How does a helical binder grip a surface made largely of loops, where nonpolar side chains lie among charges and exposed backbone? It has to cover the greasy patches without leaving polar groups buried and unpaired. That is the problem this site poses for a 94-residue minibinder. The target is a Crinkler effector protein N-terminal domain-containing protein from Glomeraceae. All structures here are computed rather than measured, so read every outcome as a prediction too.

Target sequence: MSTVGMPIRLWCLVRGCSSAFKVVIGDGNDIDDLKEAISNKLPNDVKAIQLVLWRVNIDQSQIKATSIDDILNDEDKLEISGLTIGEAFPSIEGNNVRVIVEVPVFAEQPSASGK

Starting binder: SEEVRDQLQGFIILLETYLYNLGKYMSPELRRLTKRIVEELQEQHRKGEVDYRYNIRELRKLVRQVEKEAGDHEGKKKLARFTKRFIRFMEEQL

Backbone model:
């Protein structure tokens, strides 16, 4: 994935985790590029297409105090693959978490017979 | 090295995600062991000081407990497989 436009540092947090991680991405890159950059920080079995992303704005000192489930809105889900990072995040200051990452493959439930 | 730090970060994310999604299906013993290992690995990552032999020993305990409880549970089987892979990665660093 090539960096397009102005490089920015975008802080991400996997849903259920307590420590954010940073990806570097160009403001001209799109949401598909962001998913790939995030997937490179995750175990090899996680593919970019599997990721669900939401826009948020969480101070890193407040991560443990924040109920993530209470702040996720369907309106903030990043579903438009061609949306650029600059369009999705028109202003980024500091190191606040701006992306929540959900990995549905980790959320697999046991089969009905397996309890 | 940077590769070791990245792999450690990825594995910590894996363990935390399993606690989040499957914690209610884990025994209290498995949950406590997993939480303890996560905390230890997070501290090693923060310090940049990885204790490979200690980690291998503790992660082998985790695998044994997961396999004891897994039965046919695919998520627990996957956790065991991923943990074994990370153990091999750490063994390669010795």
């Amino acid at each position: 994935m090539s960096t397009v436009g102005m490089p920015i540092r975008l802080w991400c947090l996997v849903r259920g985790c307590s420590s954010a991680f940073k990806v570097v991405i160009g403001d001209g890159n799109d949401i598909d590029d962001l998913k790939e950059a995030i997937s490179n920080k995750l175990p090899n079995d996680v593919k970019a297409i599997q990721l669900v992303l939401w826009r948020v704005n969480i101070d890193q000192s407040q991560i443990k105090a924040t109920s993530i489930d209470d702040i996720l809105n369907d309106e903030d889900k990043l579903e438009i693959s061609g949306l650029t990072i600059g369009e999705a995040f028109p202003s980024i200051e500091g190191n606040n978490v701006r992306v929540i990452v959900e990995v549905p493959v980790f959320a697999e439930q046991p089969s009905a017979s397996g309890k | 090295s940077e590769e070791v730090r990245d792999q450690l970060q990825g594995f910590i994310i894996l363990l935390e995600t399993y606690l989040y999604n499957l914690g209610k299906y884990m025994s209290p013993e498995l949950r406590r062991l997993t939480k303890r290992i996560v905390e230890e690995l997070q501290e090693q990552h923060r310090k940049g000081e990885v204790d490979y032999r200690y980690n291998i020993r503790e992660l082998r305990k985790l695998v044994r407990q997961v396999e004891k409880e897994a039965g046919d549970h695919e998520g627990k089987k996957k956790l065991a497989r991923f943990t074994k892979r990370f153990i091999r990665f750490m063994e390669e660093q010795l």

At the start, binder helix 1 lies across target residues V14 to F21 and also meets the target loops carrying P43 and F106. Helices 2 and 4 add smaller contacts. Each edit is made on the incumbent, the best design so far.

## Trial 1: Q9N

Is the Q9N variant predicted to improve on the starting design?

Result: No, the two are roughly equal. In binder helix 1, Q9 rests against target F21. Asparagine keeps the amide but is one carbon shorter, and only grazes target S19, A20 and F21. Elsewhere, binder R81 gains a salt bridge to target D45 while binder N21 leaves target A107, changes that may offset each other. The starting design remains the incumbent.

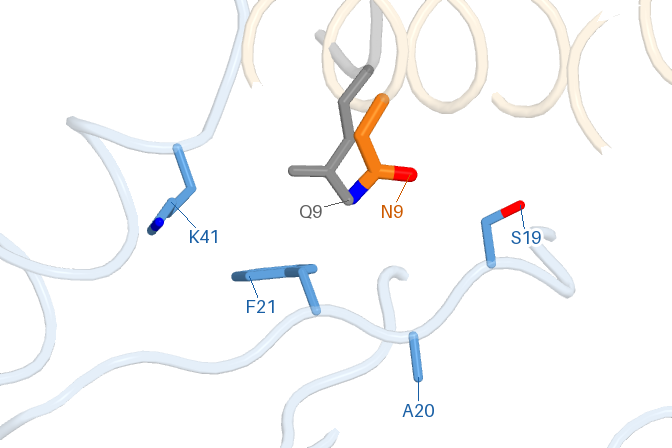
Q9N near target S19, A20, F21 and K41, with the old side chain gray, the new one orange and target residues blue. Each close-up shows one of several predicted models, with close polar atoms joined by dashes; the text counts only contacts that most of the models share.

## Trial 2: K78E

Is the K78E variant predicted to bind the target more strongly?

Result: Yes, it is predicted to bind far more strongly. K78, in binder helix 4, has no stable target contact, whereas E78 lies against target F106. The binder shifts: its Y18 and N21 gain target V105, and its L14 gains target N44. Binder T17 and N21 give up F106, and N21 also loses target A107. The benefit may come from this reseating, since the reversed charge forms no salt bridge with the target. K78E is carried forward.

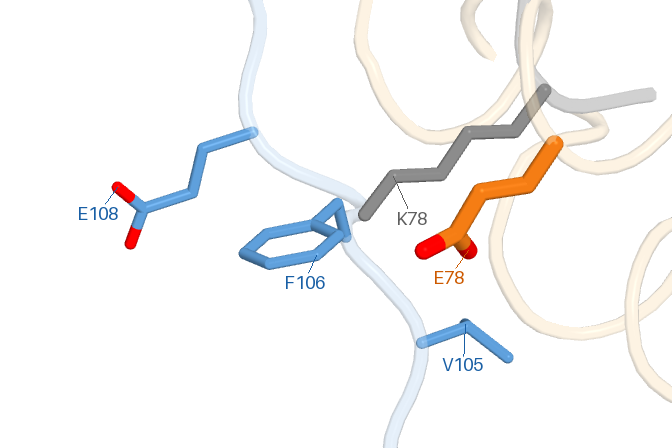
K78E with target V105, F106 and E108.

## Trial 3: Q9N

With K78E in place, is Q9N likely to gain or lose affinity?

Result: It is predicted to lose affinity. Binder Q9 now only brushes target A20 and F21, and N9 does much the same while also grazing S19. Farther away, binder H73 loses target P110. The local contacts hardly explain the decline, but an edit that is neutral in one design can evidently be costly in another. Q9 stays.

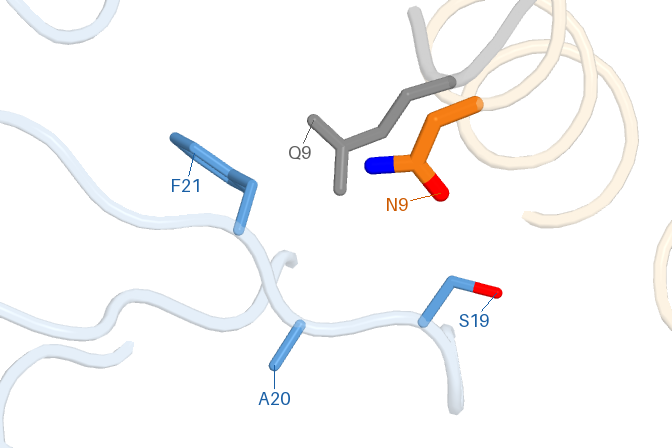
Q9N with target S19, A20 and F21.

## Trial 4: Y20S

Should the Y20S variant be expected to bind worse than the incumbent?

Result: Yes, predicted binding is far worse. Y20, in binder helix 1, covers target R15 and G16 and hydrogen bonds to target D69. With serine, the binder has no reliable placement on the target. Serine keeps a hydroxyl, but probably lacks the reach and broad surface to replace the ring. The edit is dropped.

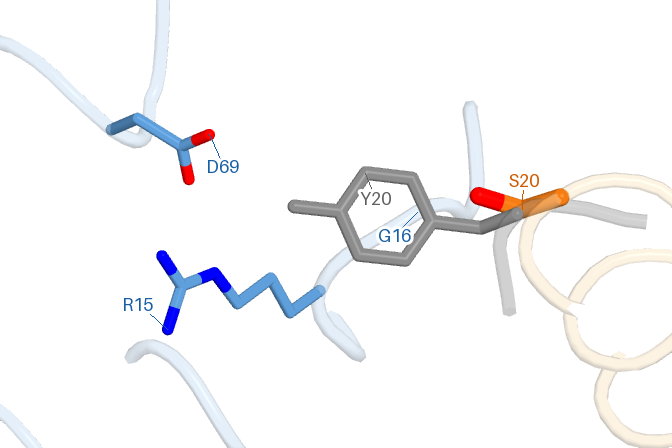
Y20S with target R15, G16 and D69.

## Trial 5: Y20R

How does Y20R alter the modelled interaction with the target?

Result: The modelled interaction is greatly diminished. Arginine is long and could in principle pair with target D69, yet again no dependable pose emerges. Its charge may be unwelcome beside target R15. Taken with serine, it suggests that what matters is an aromatic ring lying over R15 and G16, where glycine leaves the backbone accessible. The binder keeps Y20.

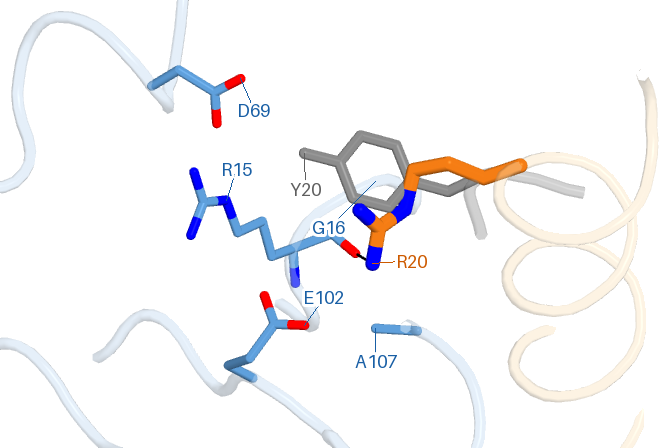
Y20R with target R15, G16, D69, E102 and A107.

## Trial 6: I13V

Is predicted binding lost with I13V?

Result: Yes, predicted binding declines sharply. I13, in binder helix 1, nestles against the target strand residues V14 and F21. Valine is also branched and nonpolar, with just one carbon fewer, but the binder's placement becomes uncertain. That carbon may be needed to fill this hydrophobic patch. I13 stays.

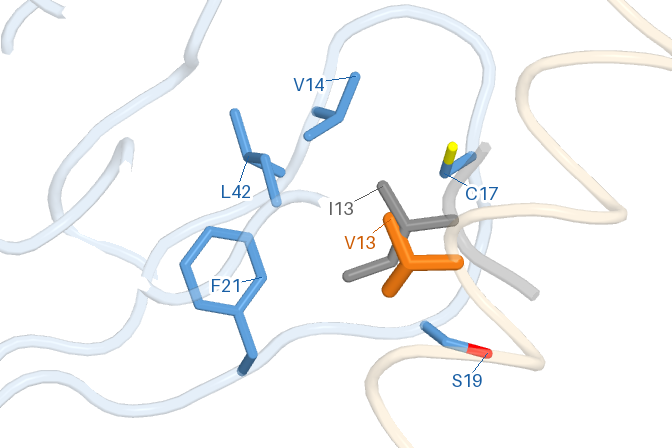
I13V with target V14, C17, S19, F21 and L42.

## Trial 7: Y25M

Is Y25M predicted to be an improvement on the incumbent?

Result: No, it is a step backward. Y25, late in binder helix 1, leans on target Q109, which methionine scarcely reaches. Binder L22 also loses target A107, and binder E74 loses target F106. A rigid ring may support this target loop better than a flexible chain does. The incumbent is unchanged.

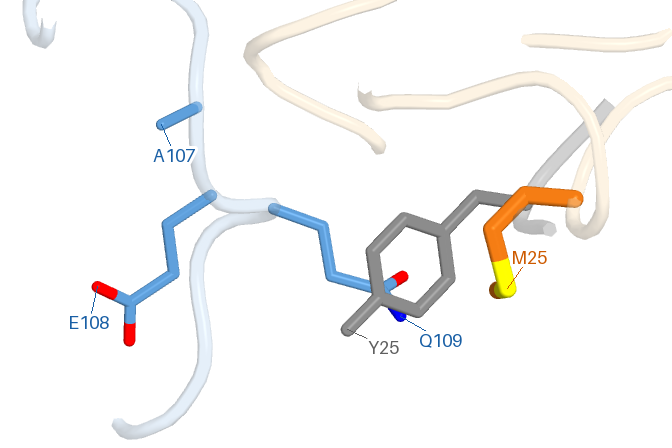
Y25M with target A107, E108 and Q109.

## Trial 8: F11Y

Is the F11Y variant predicted to bind more tightly?

Result: Yes, its computed binding is tighter. F11, in binder helix 1, only skims target P43, while tyrosine settles against it. Aromatic faces generally pair well with proline rings. Binder I13, L14 and T17 gain target L42, V46 and V14, respectively, although L14 loses target N44 and binder F82 draws back from N44 and D45. The new hydroxyl shows no hydrogen bond to the target, so closer nonpolar packing is the likelier cause. The incumbent becomes F11Y/K78E.

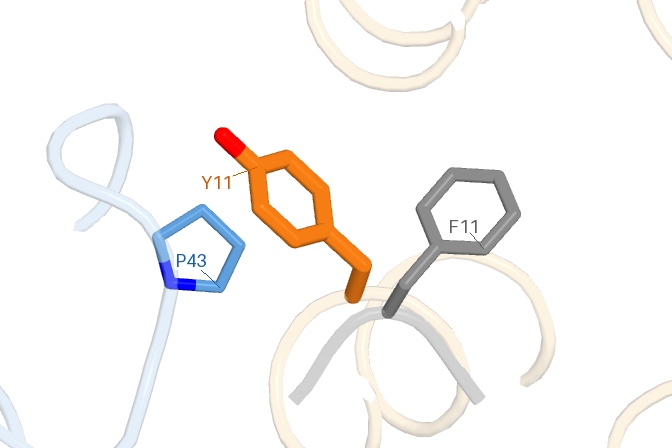
F11Y with target P43.

## Trial 9: L14A

Is the L14A variant likely to gain or lose affinity?

Result: A large loss of affinity is predicted. From binder helix 1, L14 reaches target P43, D45 and V46. Alanine makes only glancing contact with P43 and N44. Binder T17 and Y18 also lose target V105, and new contacts from binder T17 and N21 to target V103 do not compensate. A lone methyl group probably leaves a gap beside the P43 loop. L14 stays.

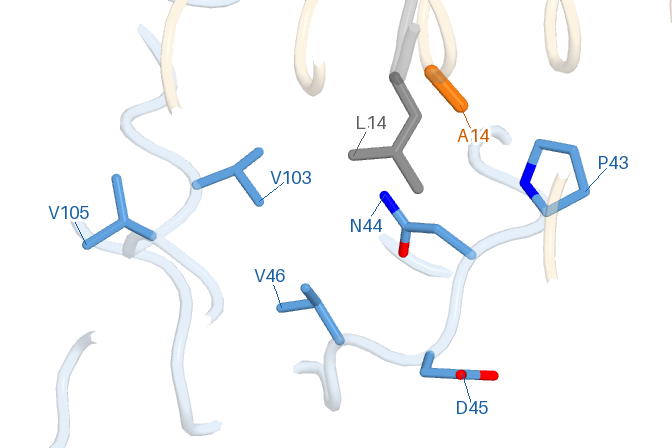
L14A with target P43, N44, D45, V46, V103 and V105.

## Trial 10: E16P

Is E16P expected to bind worse than the incumbent?

Result: Yes, it is expected to bind much worse. Binder E16 sits against target C17 and hydrogen bonds to both the backbone and side chain of target S18. The proline variant finds no convincing pose. Proline cannot make those bonds and may also kink helix 1, and this trial cannot separate the two effects. The edit is dropped.

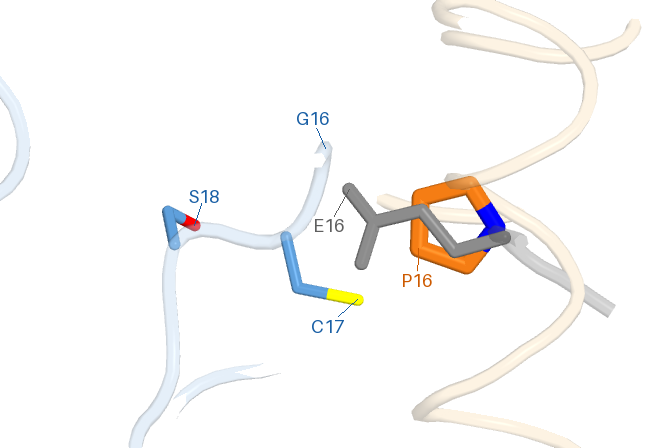
E16P with target G16, C17 and S18.

## Trial 11: R85N

What does R85N do to the predicted interaction?

Result: The predicted interaction is much diminished. R85, in binder helix 4, forms a salt bridge with target D45. Asparagine, shorter and neutral, keeps no lasting target contact. Nothing else is seen to change, which points to the lost charge pair as the cause. The binder keeps R85.

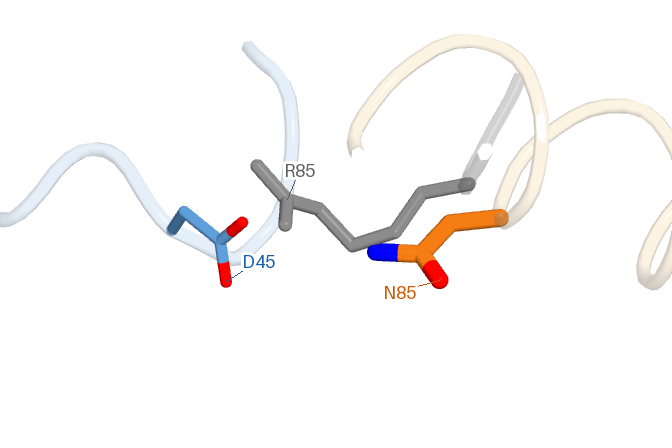
R85N with target D45.

## Trial 12: T17I

Does T17I cost the design any predicted binding?

Result: Yes, predicted binding declines. T17, in binder helix 1, touches target V14 and V105. Isoleucine keeps both and adds target L42 and V103. Despite further new contacts elsewhere, binder I13 loses V14, binder L14 loses target V46, and binder R85 trades its salt bridge for a hydrogen bond to the backbone of target P43. The extra bulk seems to displace more valuable interactions. T17 stays.

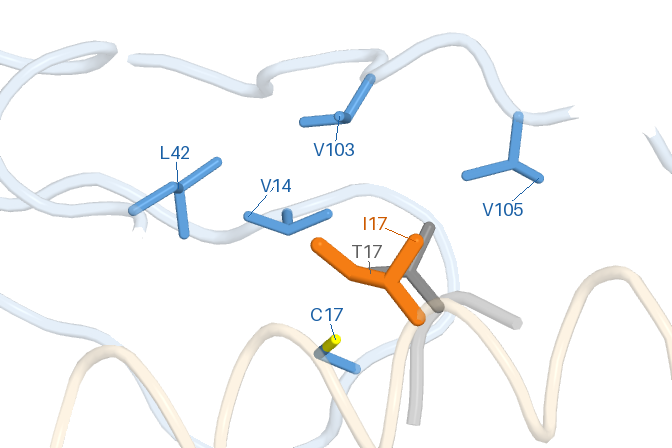
T17I with target V14, C17, L42, V103 and V105.

## Trial 13: L14Y

Does the L14Y variant come out ahead of the incumbent in the predictions?

Result: No, it falls far behind. Tyrosine keeps leucine's contact with target P43 but exchanges target D45 and V46 for F106. The pose moves, taking binder Y11 off P43 and binder T17 off target V14 and V105. Since alanine also fares badly, the position appears to need a nonpolar side chain of about leucine's size. The edit is dropped.

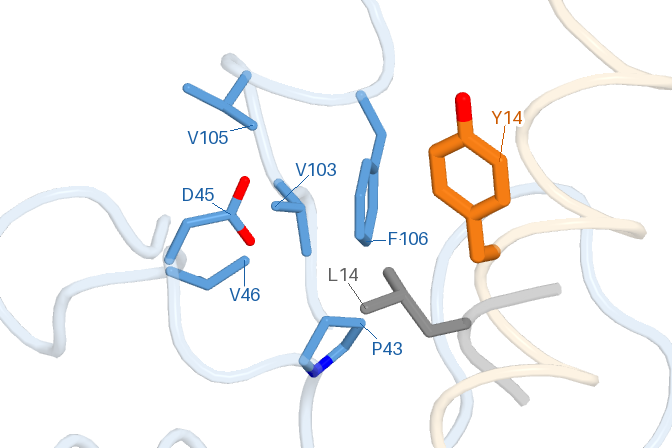
L14Y with target P43, D45, V46, V103, V105 and F106.

## Trial 14: F82S

Is stronger binding predicted for F82S?

Result: No, predicted binding is far weaker. F82, in binder helix 4, touches target P43 and D45 only lightly. Serine hydrogen bonds to D45, and binder Y20 gains a bond to target R15. However, binder E78 now lies near the like-charged D45, and binder Y11, L14 and T17 lose target P43, V46 and V14, respectively. The ring may serve mainly to brace the binder's own helices. F82 stays.

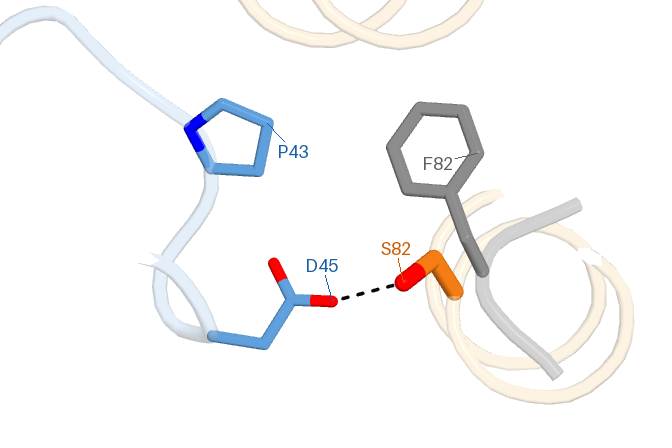
F82S with target P43 and D45.

## Trial 15: N21Q

Is affinity likely to rise or fall with N21Q?

Result: It is predicted to rise. N21, in binder helix 1, rests on target V105. Glutamine keeps that contact and adds hydrogen bonds to the backbone of target V103 and V105. Its extra carbon apparently brings the amide within reach of the loop without disturbing other contacts. The incumbent becomes F11Y/N21Q/K78E.

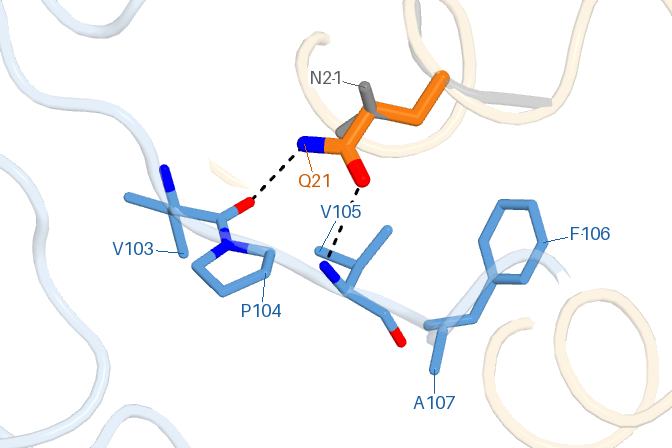
N21Q with target V103, P104, V105, F106 and A107.

## Trial 16: T17F

Should T17F be expected to bind less well than the incumbent?

Result: Yes, its predicted binding is worse. Phenylalanine keeps threonine's contact with target V14 but swaps target V105 for V103 and F106. The binder shifts and picks up some contacts elsewhere, but its Y18 leaves V105 and its Q21 loses the backbone hydrogen bonds. As with isoleucine, a larger nonpolar side chain here seems to gain contact at its neighbors' expense. T17 stays.

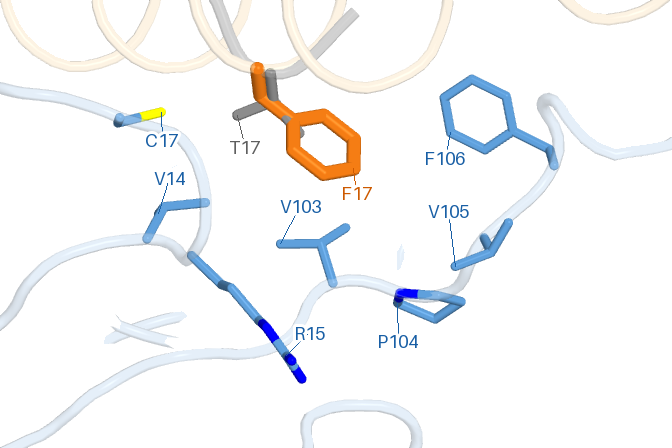
T17F with target V14, R15, C17 and V103 to F106.

## Trial 17: Y11W

How does Y11W affect the modelled interaction?

Result: The modelled interaction is essentially unaltered. At binder position 11, tryptophan lies against target P43 as tyrosine does. Either ring seems able to cover the proline, and the larger one finds no further partner. The incumbent keeps Y11.

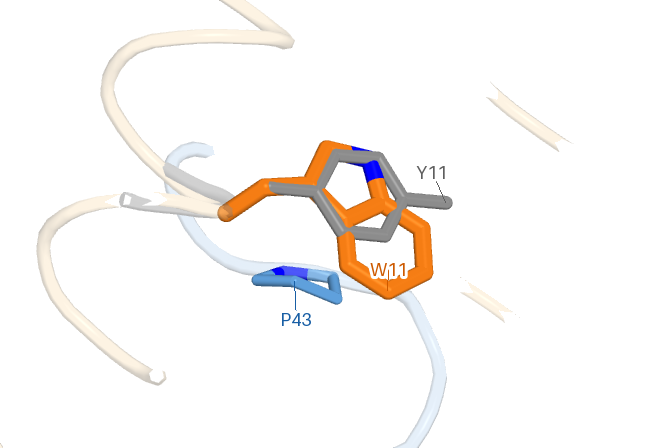
Y11W with target P43.

## What this target wants from a binder

The best design overall is F11Y/N21Q/K78E. It is predicted to bind far better than the starting design, and its interface is modelled with confidence.

Final binder: SEEVRDQLQGYIILLETYLYQLGKYMSPELRRLTKRIVEELQEQHRKGEVDYRYNIRELRKLVRQVEKEAGDHEGKKELARFTKRFIRFMEEQL

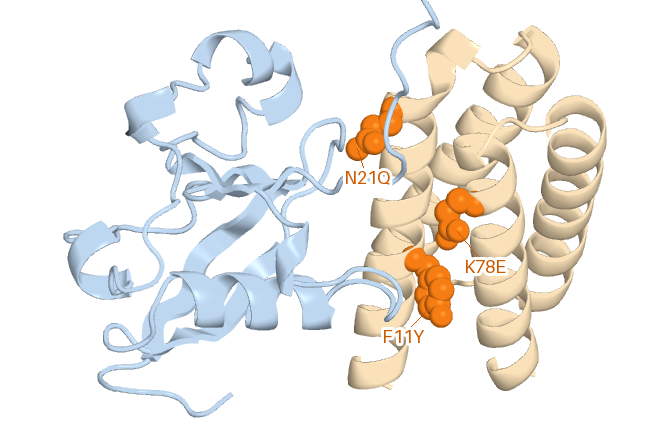
The final complex, with the target pale blue, the binder pale orange and the side chains of F11Y/N21Q/K78E as orange spheres.

The predictions favor an interface carried by binder helix 1, with closely sized side chains at its center. Binder I13 fits target V14, F21 and L42, binder L14 fits target P43 and V46, and the small binder T17 sits against target V14 and V105. Aromatic rings are favored around this center: tyrosine or tryptophan at binder position 11 on target P43, binder Y20 over target R15 and G16, and binder Y25, which in the final design contacts and hydrogen bonds to target E108.

Polar groups do best where they reach a specific partner: binder E16 with target S18, binder Q21 with the backbone of target V103 and V105, and binder R85 with target D45. In helix 4, the predictions also favor glutamate over lysine at 78 and phenylalanine over serine at 82. Both probably act indirectly, as neither makes a firm target contact in the final complex.

The predictions argue against trimming binder I13 or L14, putting bulkier side chains at 14 or 17, removing the rings at 20, 25 or 82, placing proline at 16, or giving up the charge at 85. Shortening binder Q9 to asparagine is neutral at best. A new contact is no guarantee of progress, and has to be weighed against the packing, hydrogen bonds and charge pairing it displaces.